# Fitting a nanobody to a DUF6878 domain

A tryptophan stands out on a helical stretch of our target, a DUF6878 domain-containing protein from Roseobacteraceae, with an aspartate, a tyrosine and a histidine nearby. The binder is a nanobody, numbered sequentially along its chain.

Target sequence: MELLAQLRALGISEVAVDYEGYGDSGSVEDVTVQPAEVNLPEPLVTEVGDFAWSLAYHHHPGFENNEGGYGTLSWDITADSITLDHADRYVECSHSYVEGL

Starting nanobody: QVQLVESGGGLVQPGGSLRLSCAASRSIDDIRNAGWYRQAPGKERESVASHFSSILTLYADSVKGRFTISRDNAKNTVYLQMNSLKPEDTAVYYCTTSVSGTYGHSWGQGTQVTVSS

Predicted complex (target, then binder):
């Protein structure tokens, strides 16, 4: 059974997946659904997490390297519409110079 | 960690075809999500094609209609069929797969594709 069809069969209208990557590694921080009282079975939690990570990786290859990145995949199950809100982290250096000490 | 071995690269004339293969070094139950990426000298690594189980398949605009990602779950192998090759497709091609519930990717040495007259 397709992932979308399984989510619909559970009466889920929305899925949100928060993910983060850093140091050549990553994690899915949170998986939430609407309506909130529906318990998402662990196999489906894993599957939506894998999907969100892989989609983020497609659009931002290597985002988990160095300072990493994070984001949220939002899936409107009713409309079958997906959005990805992603942020890459980076390092800035402040320079200062002092004379006449 | 699962090692991935890319093969099938080579030197080909413009307009030619190549088929890349990506095999896992250890058995996995299912390849749910897989991708092909490439990096040309002096350029950033970019996505070429990604397959997300039964959800969707995405291609870079520059390869749509010319490249096709596919897989053989029984062999734990992912393929990239590349047709109508152009000099701009010259790059080292890498594959990735994810093991269920494991995040992060390791990159192999890739396979060189060179499109030149």
């Amino acid at each position: 059974m397709e992932l979308l069809a399984q989510l619909r069969a559970l009466g889920i209208s929305e899925v949100a997946v928060d993910y983060e990557g850093y140091g050549d590694s990553g994690s899915v921080e949170d998986v939430t659904v609407q309506p909130a009282e529906v318990n998402l079975p662990e196999p489906l939690v894993t599957e939506v997490g894998d999907f969100a990570w892989s989609l983020a990786y497609h659009h931002h290859p290597g985002f988990e390297n160095n300072e990493g990145g994070y984001g949220t995949l939002s899936w409107d199950i009713t409309a079958d519409s997906i959005t990805l809100d992603h942020a890459d982290r980076y390092v800035e250096c402040s320079h200062s110079y002092v004379e006449g000490l | 960690q699962v090692q991935l071995v890319e093969s099938g690269g080579g030197l080909v004339q413009p307009g030619g075809s190549l088929r890349l293969s990506c095999a896992a070094s250890r058995s996995i139950d299912d390849i749910r999500n897989a991708g092909w990426y490439r990096q040309a000298p002096g350029k950033e690594r970019e996505s070429v094609a990604s397959h997300f189980s039964s959800i969707l398949t995405l291609y870079a605009d520059s390869v749509k209609g010319r490249f096709t990602i596919s897989r053989d779950n029984a062999k734990n192998t992912v393929y990239l069929q590349m047709n109508s090759l152009k000099p701009e497709d010259t790059a080292v091609y890498y594959c990735t797969t994810s093991v269920s519930g494991t995040y992060g990717h390791s990159w192999g040495q890739g396979t060189q594709v060179t499109v030149s007259s």

At the start, the binder's CDR3 meets target D50, W53 and the strand at G26 to V28. CDR2 covers target F51, L55 and H58, CDR1 reaches E47 and S54, and the framework lies against Y57, H58 and P61.

All structures and outcomes here come from computation, and none from experiment. Each trial makes swaps in the running best and is compared with it. Swaps carry forward only where stated.

## Trial 1: N33D+S54K

Q: Binder N33 hydrogen-bonds to target S54, while the binder's own S54 grazes target E2 and L3. What happens when both become charged?

A: The modelled interaction gets weaker, and no reliable pose emerges. Aspartate may be repelled by target D50, or lysine may be too long, but the effects cannot be separated.

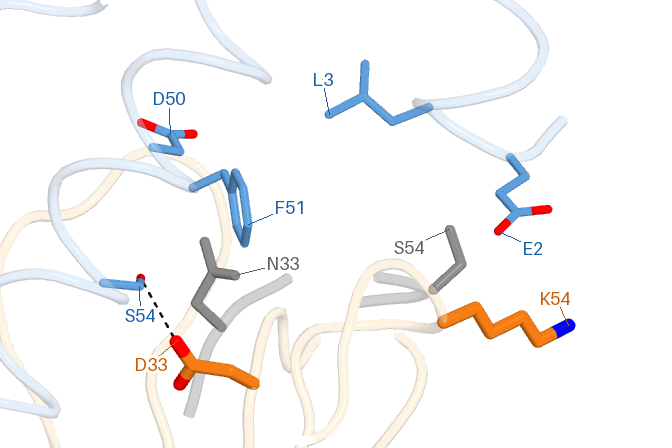
N33D+S54K near target E2, L3, D50 and S54, with old side chains gray, new ones orange and target residues blue. Throughout, dashed lines are the polar contacts of just the one model drawn; the text goes by what most predictions agree on, which may be fewer bonds.

## Trial 2: H105A

Q: Binder H105 rests against target W53 and Y57. What does trimming it to alanine do?

A: Predicted binding is about the same. The ring's packing goes, but the A105 backbone hydrogen-bonds to target E64 and binder Y103 to target D50, which may compensate.

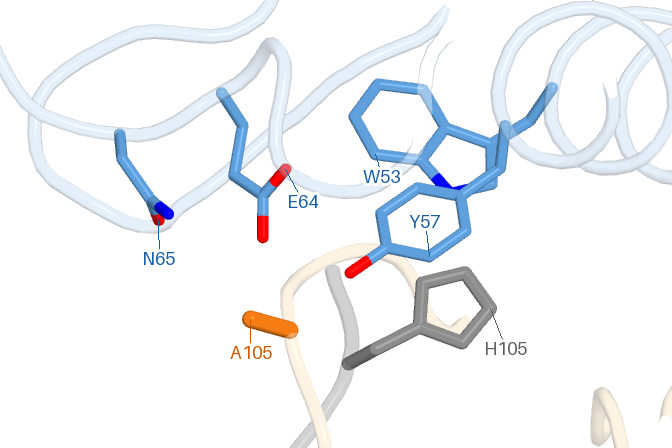
H105A with target W53, Y57 and E64.

## Trial 3: I55F+Y103T

Q: Binder I55 touches target L3 and F51, and binder Y103 spans target G26 to V28 and W53. How does enlarging one and shrinking the other fare?

A: The modelled interaction holds level. F55 meets target E2, F51 and W75. T103 hydrogen-bonds to target G26 and W53, while binder S100 loses its bond to D50. Gains and losses may cancel.

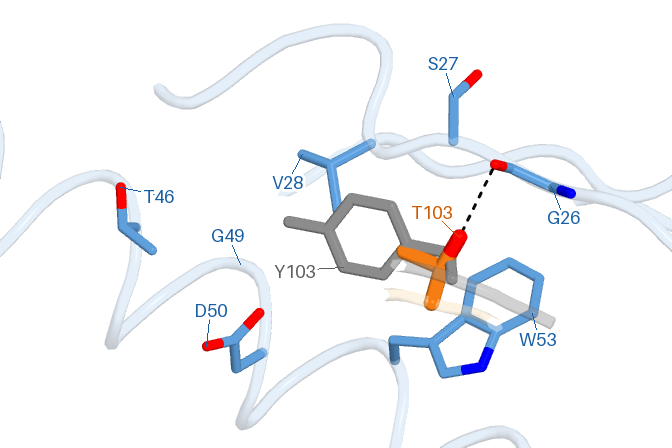
Y103T with target G26, S27, V28 and W53.

## Trial 4: L58V

Q: Binder L58 leans on target H58. What follows from shortening it to valine?

A: This is expected to be a weaker binder, and its placement is uncertain. With these neighbours, valine may cover the histidine less well.

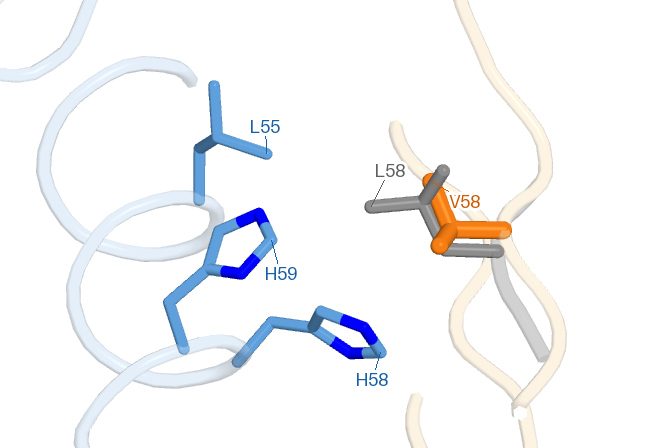
L58V with target L55, H58 and H59.

## Trial 5: T102N

Q: Binder T102 only brushes target D50. Does asparagine change anything?

A: Predicted binding hardly moves. N102 finds no lasting contact, suggesting a peripheral position. Target D50 trades its hydrogen bond with binder S100 for a salt bridge with R32 and packing with Y103.

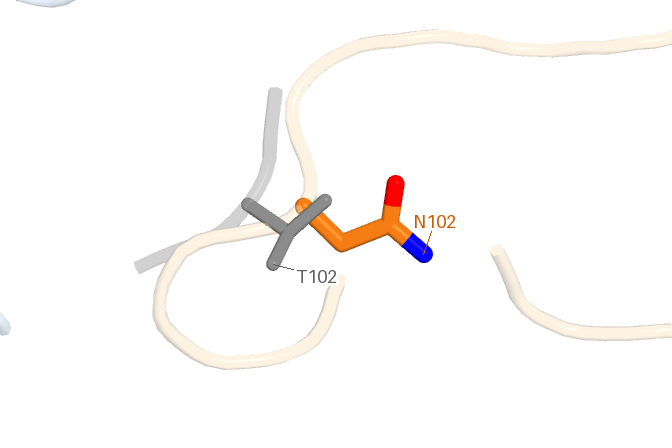
T102N, with no target residue close enough to draw.

## Trial 6: S50Q

Q: Binder S50 touches and hydrogen-bonds to target H58. What about glutamine, also polar but longer?

A: The modelled interaction gets weaker, leaving no dependable pose. Serine probably fits a short gap that glutamine overfills.

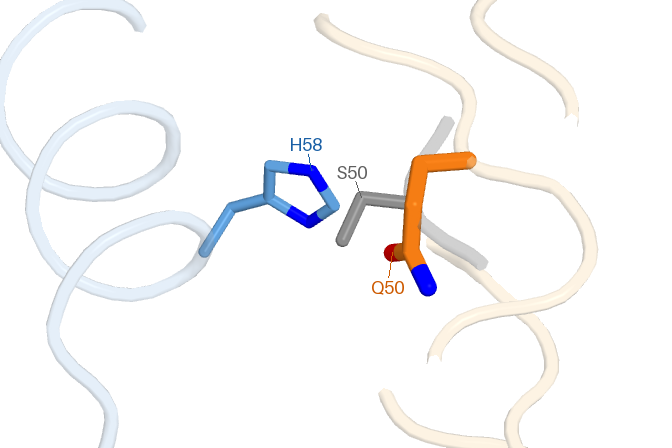
S50Q beside target H58.

## Trial 7: T102K+Y103P

Q: Binder T102 skims target D50, and binder Y103 lies across target W53 and the strand. How do lysine and proline fare?

A: A weaker binder is expected, with no settled pose. Threonine was tolerated at 103 alongside I55F, so proline's rigid backbone may matter more than the missing ring. Lysine could also be responsible.

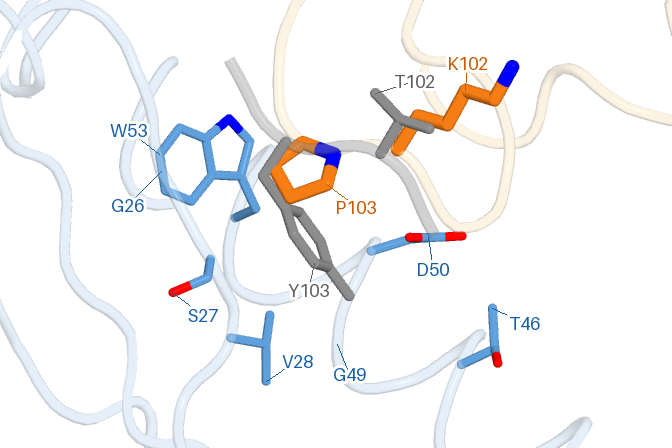
T102K+Y103P with target G26 to V28, D50 and W53.

## Trial 8: S54G

Q: Binder S54 makes glancing contact with target E2 and L3. What if its side chain is removed?

A: The modelled interaction gets stronger, and S54G enters the running best. G54 just grazes target E2, and binder F52 leaves target H58, so the contacts don't explain the gain. Glycine may let CDR2 turn more comfortably.

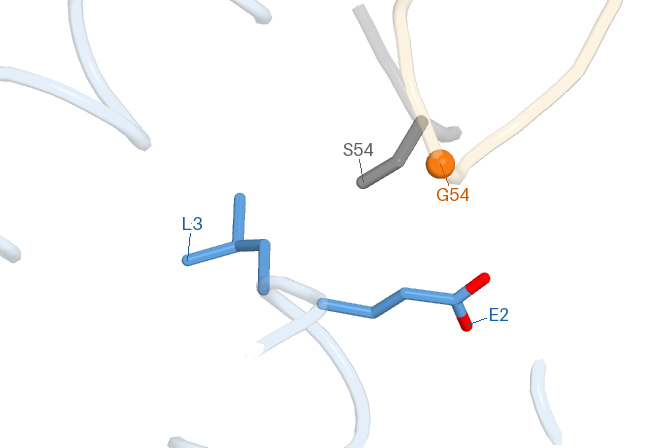
S54G near target E2 and L3.

## Trial 9: N33L

Q: Binder N33 now hydrogen-bonds to the backbone of target D50 and touches target S54. How does leucine, similar in size but nonpolar, compare?

A: The design is expected to be a weaker binder. L33 still touches target S54 but cannot make the hydrogen bond, a plausible cost in this setting. Binder W107 also loses its bond to target Y57, although Y103 gains one to W53.

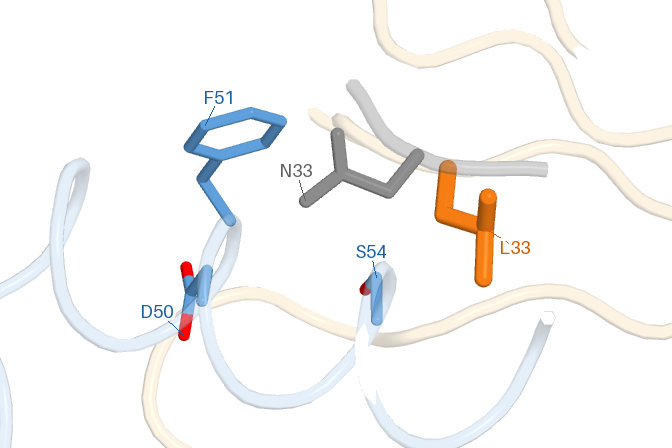
N33L with target D50, F51 and S54.

## Trial 10: G104R

Q: Binder G104 sits at the fringe of target W53. What does a long, positive arginine do here?

A: Predicted binding stays much the same. R104 hydrogen-bonds to the backbone of target D24, and binder F52 regains H58. Binder Y37 and S47 slip off target Y57 and H58 respectively, perhaps offsetting those gains.

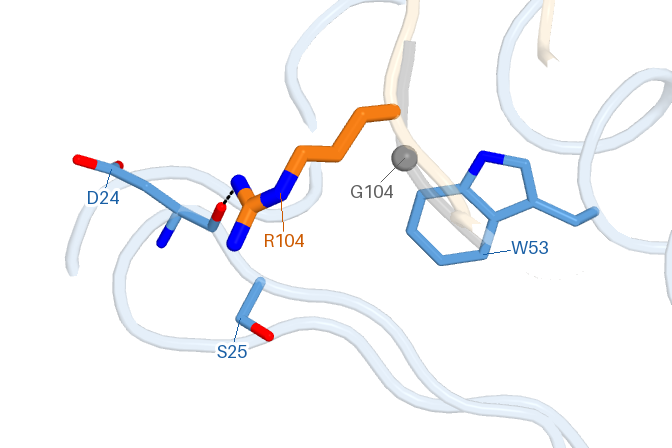
G104R with target D24, S25 and W53.

## Trial 11: N33G

Q: Binder N33 contacts the D50 backbone and S54 of the target. What happens with glycine?

A: The modelled interaction gets weaker, and no trustworthy pose is found. Glycine gives up both hydrogen bonding and packing, apparently with nothing in this design to replace them.

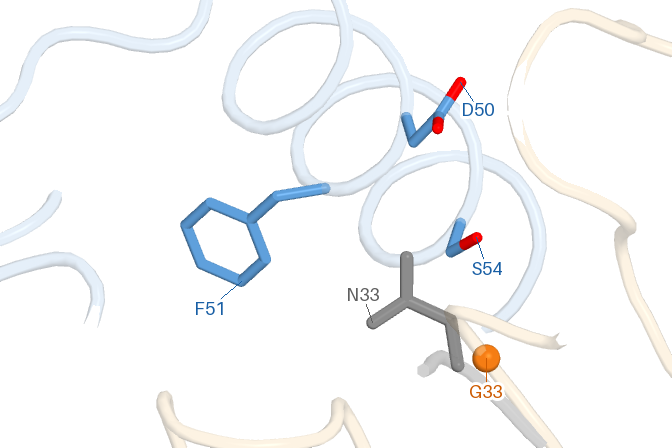
N33G with target D50, F51 and S54.

## Trial 12: G101D

Q: The backbone of binder G101 hydrogen-bonds to target D50. What comes of placing another aspartate here?

A: Little changes in predicted binding. D101 makes no persistent contact, perhaps avoiding the like charge, and binder S100 also lets go of D50. A new backbone bond from binder Y103 to target W53 may compensate.

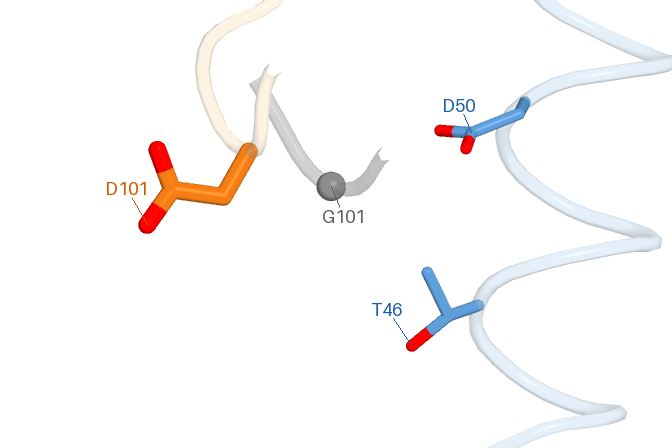
G101D near target T46 and D50.

## Trial 13: F52L+L58V

Q: Binder F52 covers target F51, S54 and L55, and binder L58 touches target H58. What if both shrink?

A: The modelled interaction is about as strong as before. Both keep their partners, and CDR2 adds packing on target E2, F51 and L55, though binder W107 loses its bond to Y57. Unlike in trial 4, valine is tolerated, possibly because F52L or S54G lets the loop resettle.

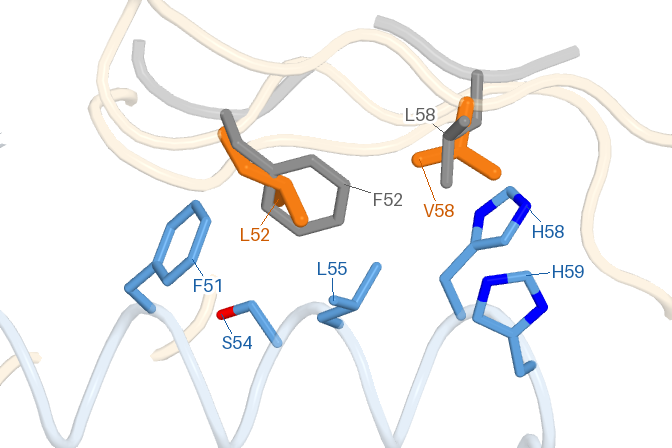
F52L+L58V with target F51, S54, L55 and H58.

## Trial 14: S98I+G104R

Q: Binder S98 hydrogen-bonds to target S54, and binder G104 brushes target W53. How do isoleucine and arginine fare together?

A: This is expected to be a stronger binder, and both swaps join the running best. I98 packs against target D50 and W53, while R104 only grazes D24. The gain comes despite lost framework contacts and binder D30 approaching the like-charged D50. Since G104R alone was neutral, nonpolar packing by I98 is the likelier cause, though the two may cooperate.

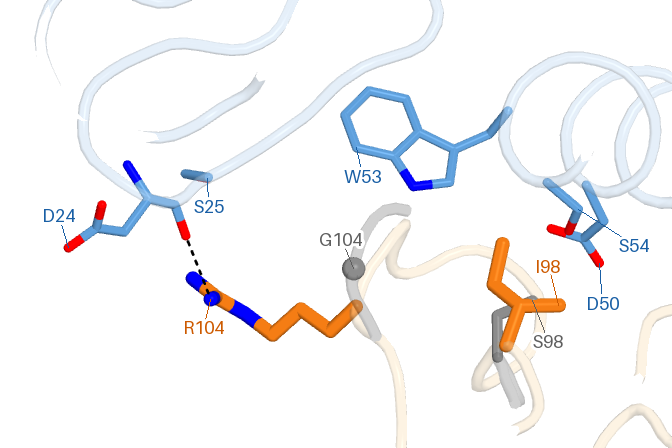
S98I+G104R with target D24, D50, W53 and S54.

## Trial 15: I98R+R104S

Q: Binder I98 lies against target D50 and W53, and binder R104 skims target D24. What if 98 takes the arginine and 104 becomes serine?

A: The modelled interaction gets far weaker, with no credible pose. Arginine might seem suited to D50, but burying a long, charged chain beside W53 is probably costly. R104S was not tested alone and may contribute.

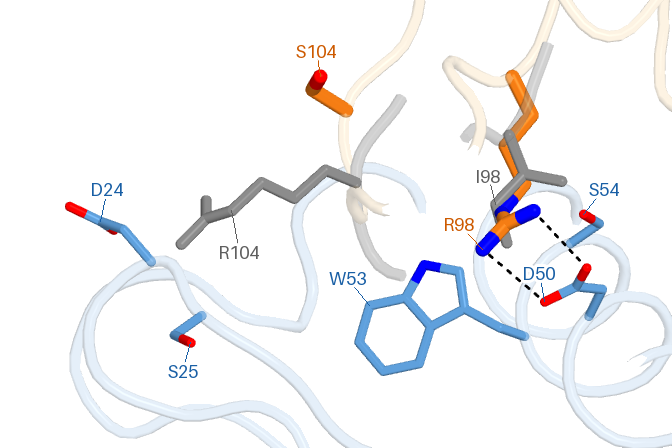
I98R+R104S with target D24, D50, W53 and S54.

## Trial 16: N33G+F52W

Q: Binder N33 now only packs against target S54, and binder F52 touches target F51, S54, L55 and H58. What do glycine and tryptophan do?

A: Predicted binding is essentially unchanged. G33 loses contact, while W52 keeps the old partners and hydrogen-bonds to target S54. Framework contacts with Y57, H58 and P61 return. Glycine may be tolerated here because tryptophan compensates, or because N33 no longer had a hydrogen bond to lose.

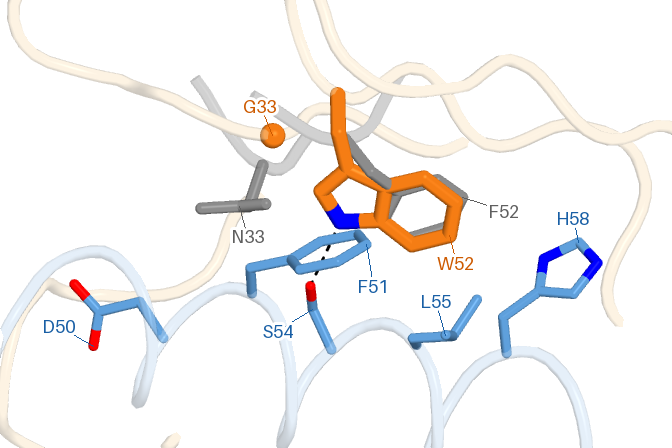
N33G+F52W with target D50, F51, S54, L55 and H58.

## Trial 17: N33L

Q: Binder N33 rests on target S54 in a design carrying I98 and R104. How does leucine fare on this background?

A: A stronger binder is expected, and N33L joins the running best. L33 packs against target D50, and binder D30 moves away from that like charge. Binder Y37 regains target Y57 and P61 and hydrogen-bonds to the Y57 backbone, while R32 leaves E47 and F52 leaves H58. Unlike in trial 9, leucine displaces no hydrogen bond, and it may complement I98 around D50.

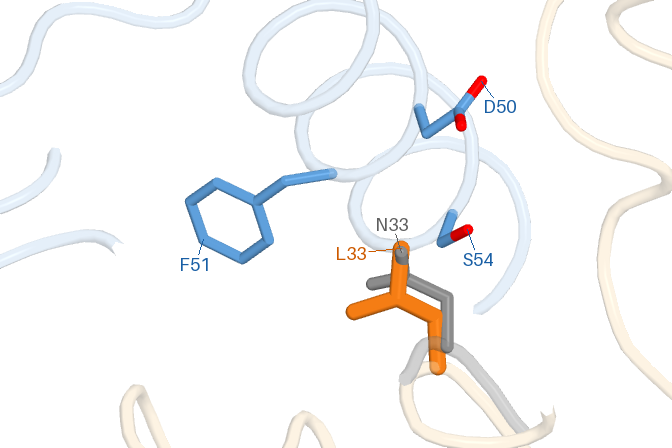
N33L with target D50, F51 and S54.

## Trial 18: A34T

Q: Binder A34 has no regular contact with the target. Does threonine matter there?

A: The modelled interaction gets weaker. T34 makes no contact either, but binder Y37 loses its bond to the backbone of target Y57. The branched side chain may shift the binder's own packing.

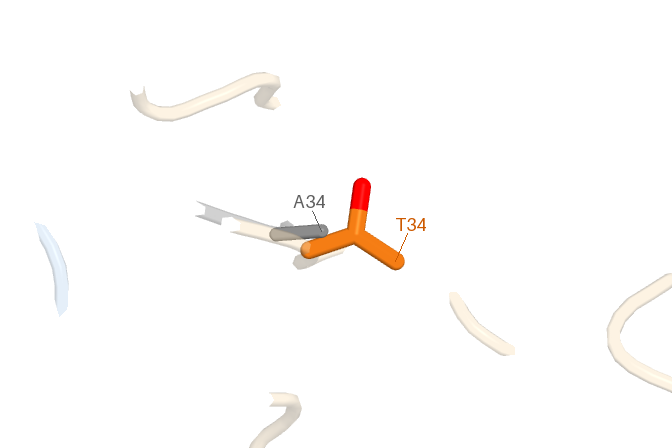
A34T, with no target residue near enough to show.

## Trial 19: I55L+S100T

Q: Binder I55 nestles against target F51 and W75, and binder S100 hydrogen-bonds to target D50. What do two conservative swaps do?

A: The result is expected to be a weaker binder. Binder L55 keeps its partners and adds target L3, but T100 merely brushes T46 and D50. Binder Y37 loses its bond to Y57, and D30 nears D50 again. These changes may outweigh the added packing, though neither swap is isolated.

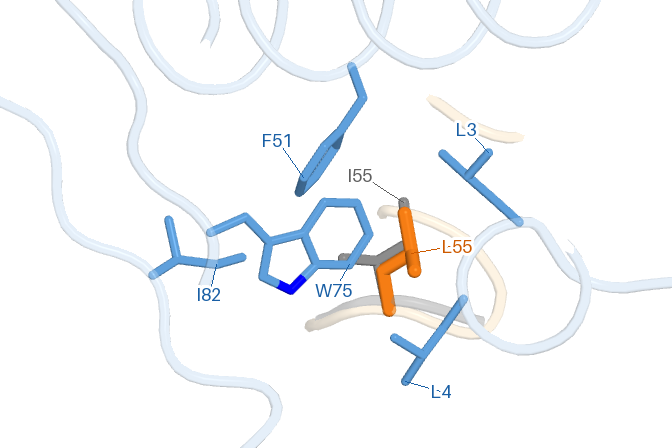
I55L with target L3, F51 and W75.

## What this target wants

The overall best comes from trial 17 and carries N33L+S54G+S98I+G104R. It is expected to be a far stronger binder than the start, and its modelled interface is moderately confident.

Final nanobody: QVQLVESGGGLVQPGGSLRLSCAASRSIDDIRLAGWYRQAPGKERESVASHFSGILTLYADSVKGRFTISRDNAKNTVYLQMNSLKPEDTAVYYCTTIVSGTYRHSWGQGTQVTVSS

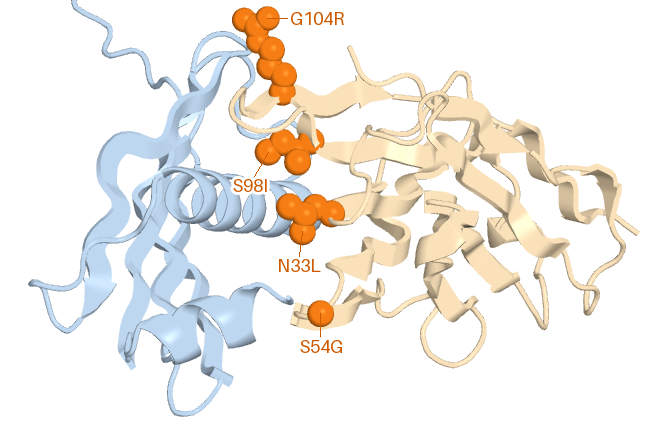
The final complex, with the target pale blue, the binder pale orange and side chains that differ from the start as orange spheres.

Around target D50 and W53, the predictions favor nonpolar packing from binder I98, with leucine at 33 helping once I98 and R104 are present. Binder S100 and the G101 backbone hydrogen-bond to D50, although some designs lose these bonds without a predicted cost. Binder Y103 bridges W53 and the strand.

At target H58, the predictions favor a small polar serine at binder 50, flanked by S47 and L58. Binder Y37, H105 and W107 cover target Y57, with H105 replaceable. The patch around target F51 suits hydrophobic side chains at binder 52 and 55, with some freedom in size, and glycine is favored at binder 54.

The predictions argue against glutamine at 50, threonine at 34, and the pairs N33D+S54K, T102K+Y103P, I55L+S100T and especially I98R+R104S. Shortening L58 or replacing N33 depends on the surrounding residues, so such swaps need judging afresh whenever their neighbours change.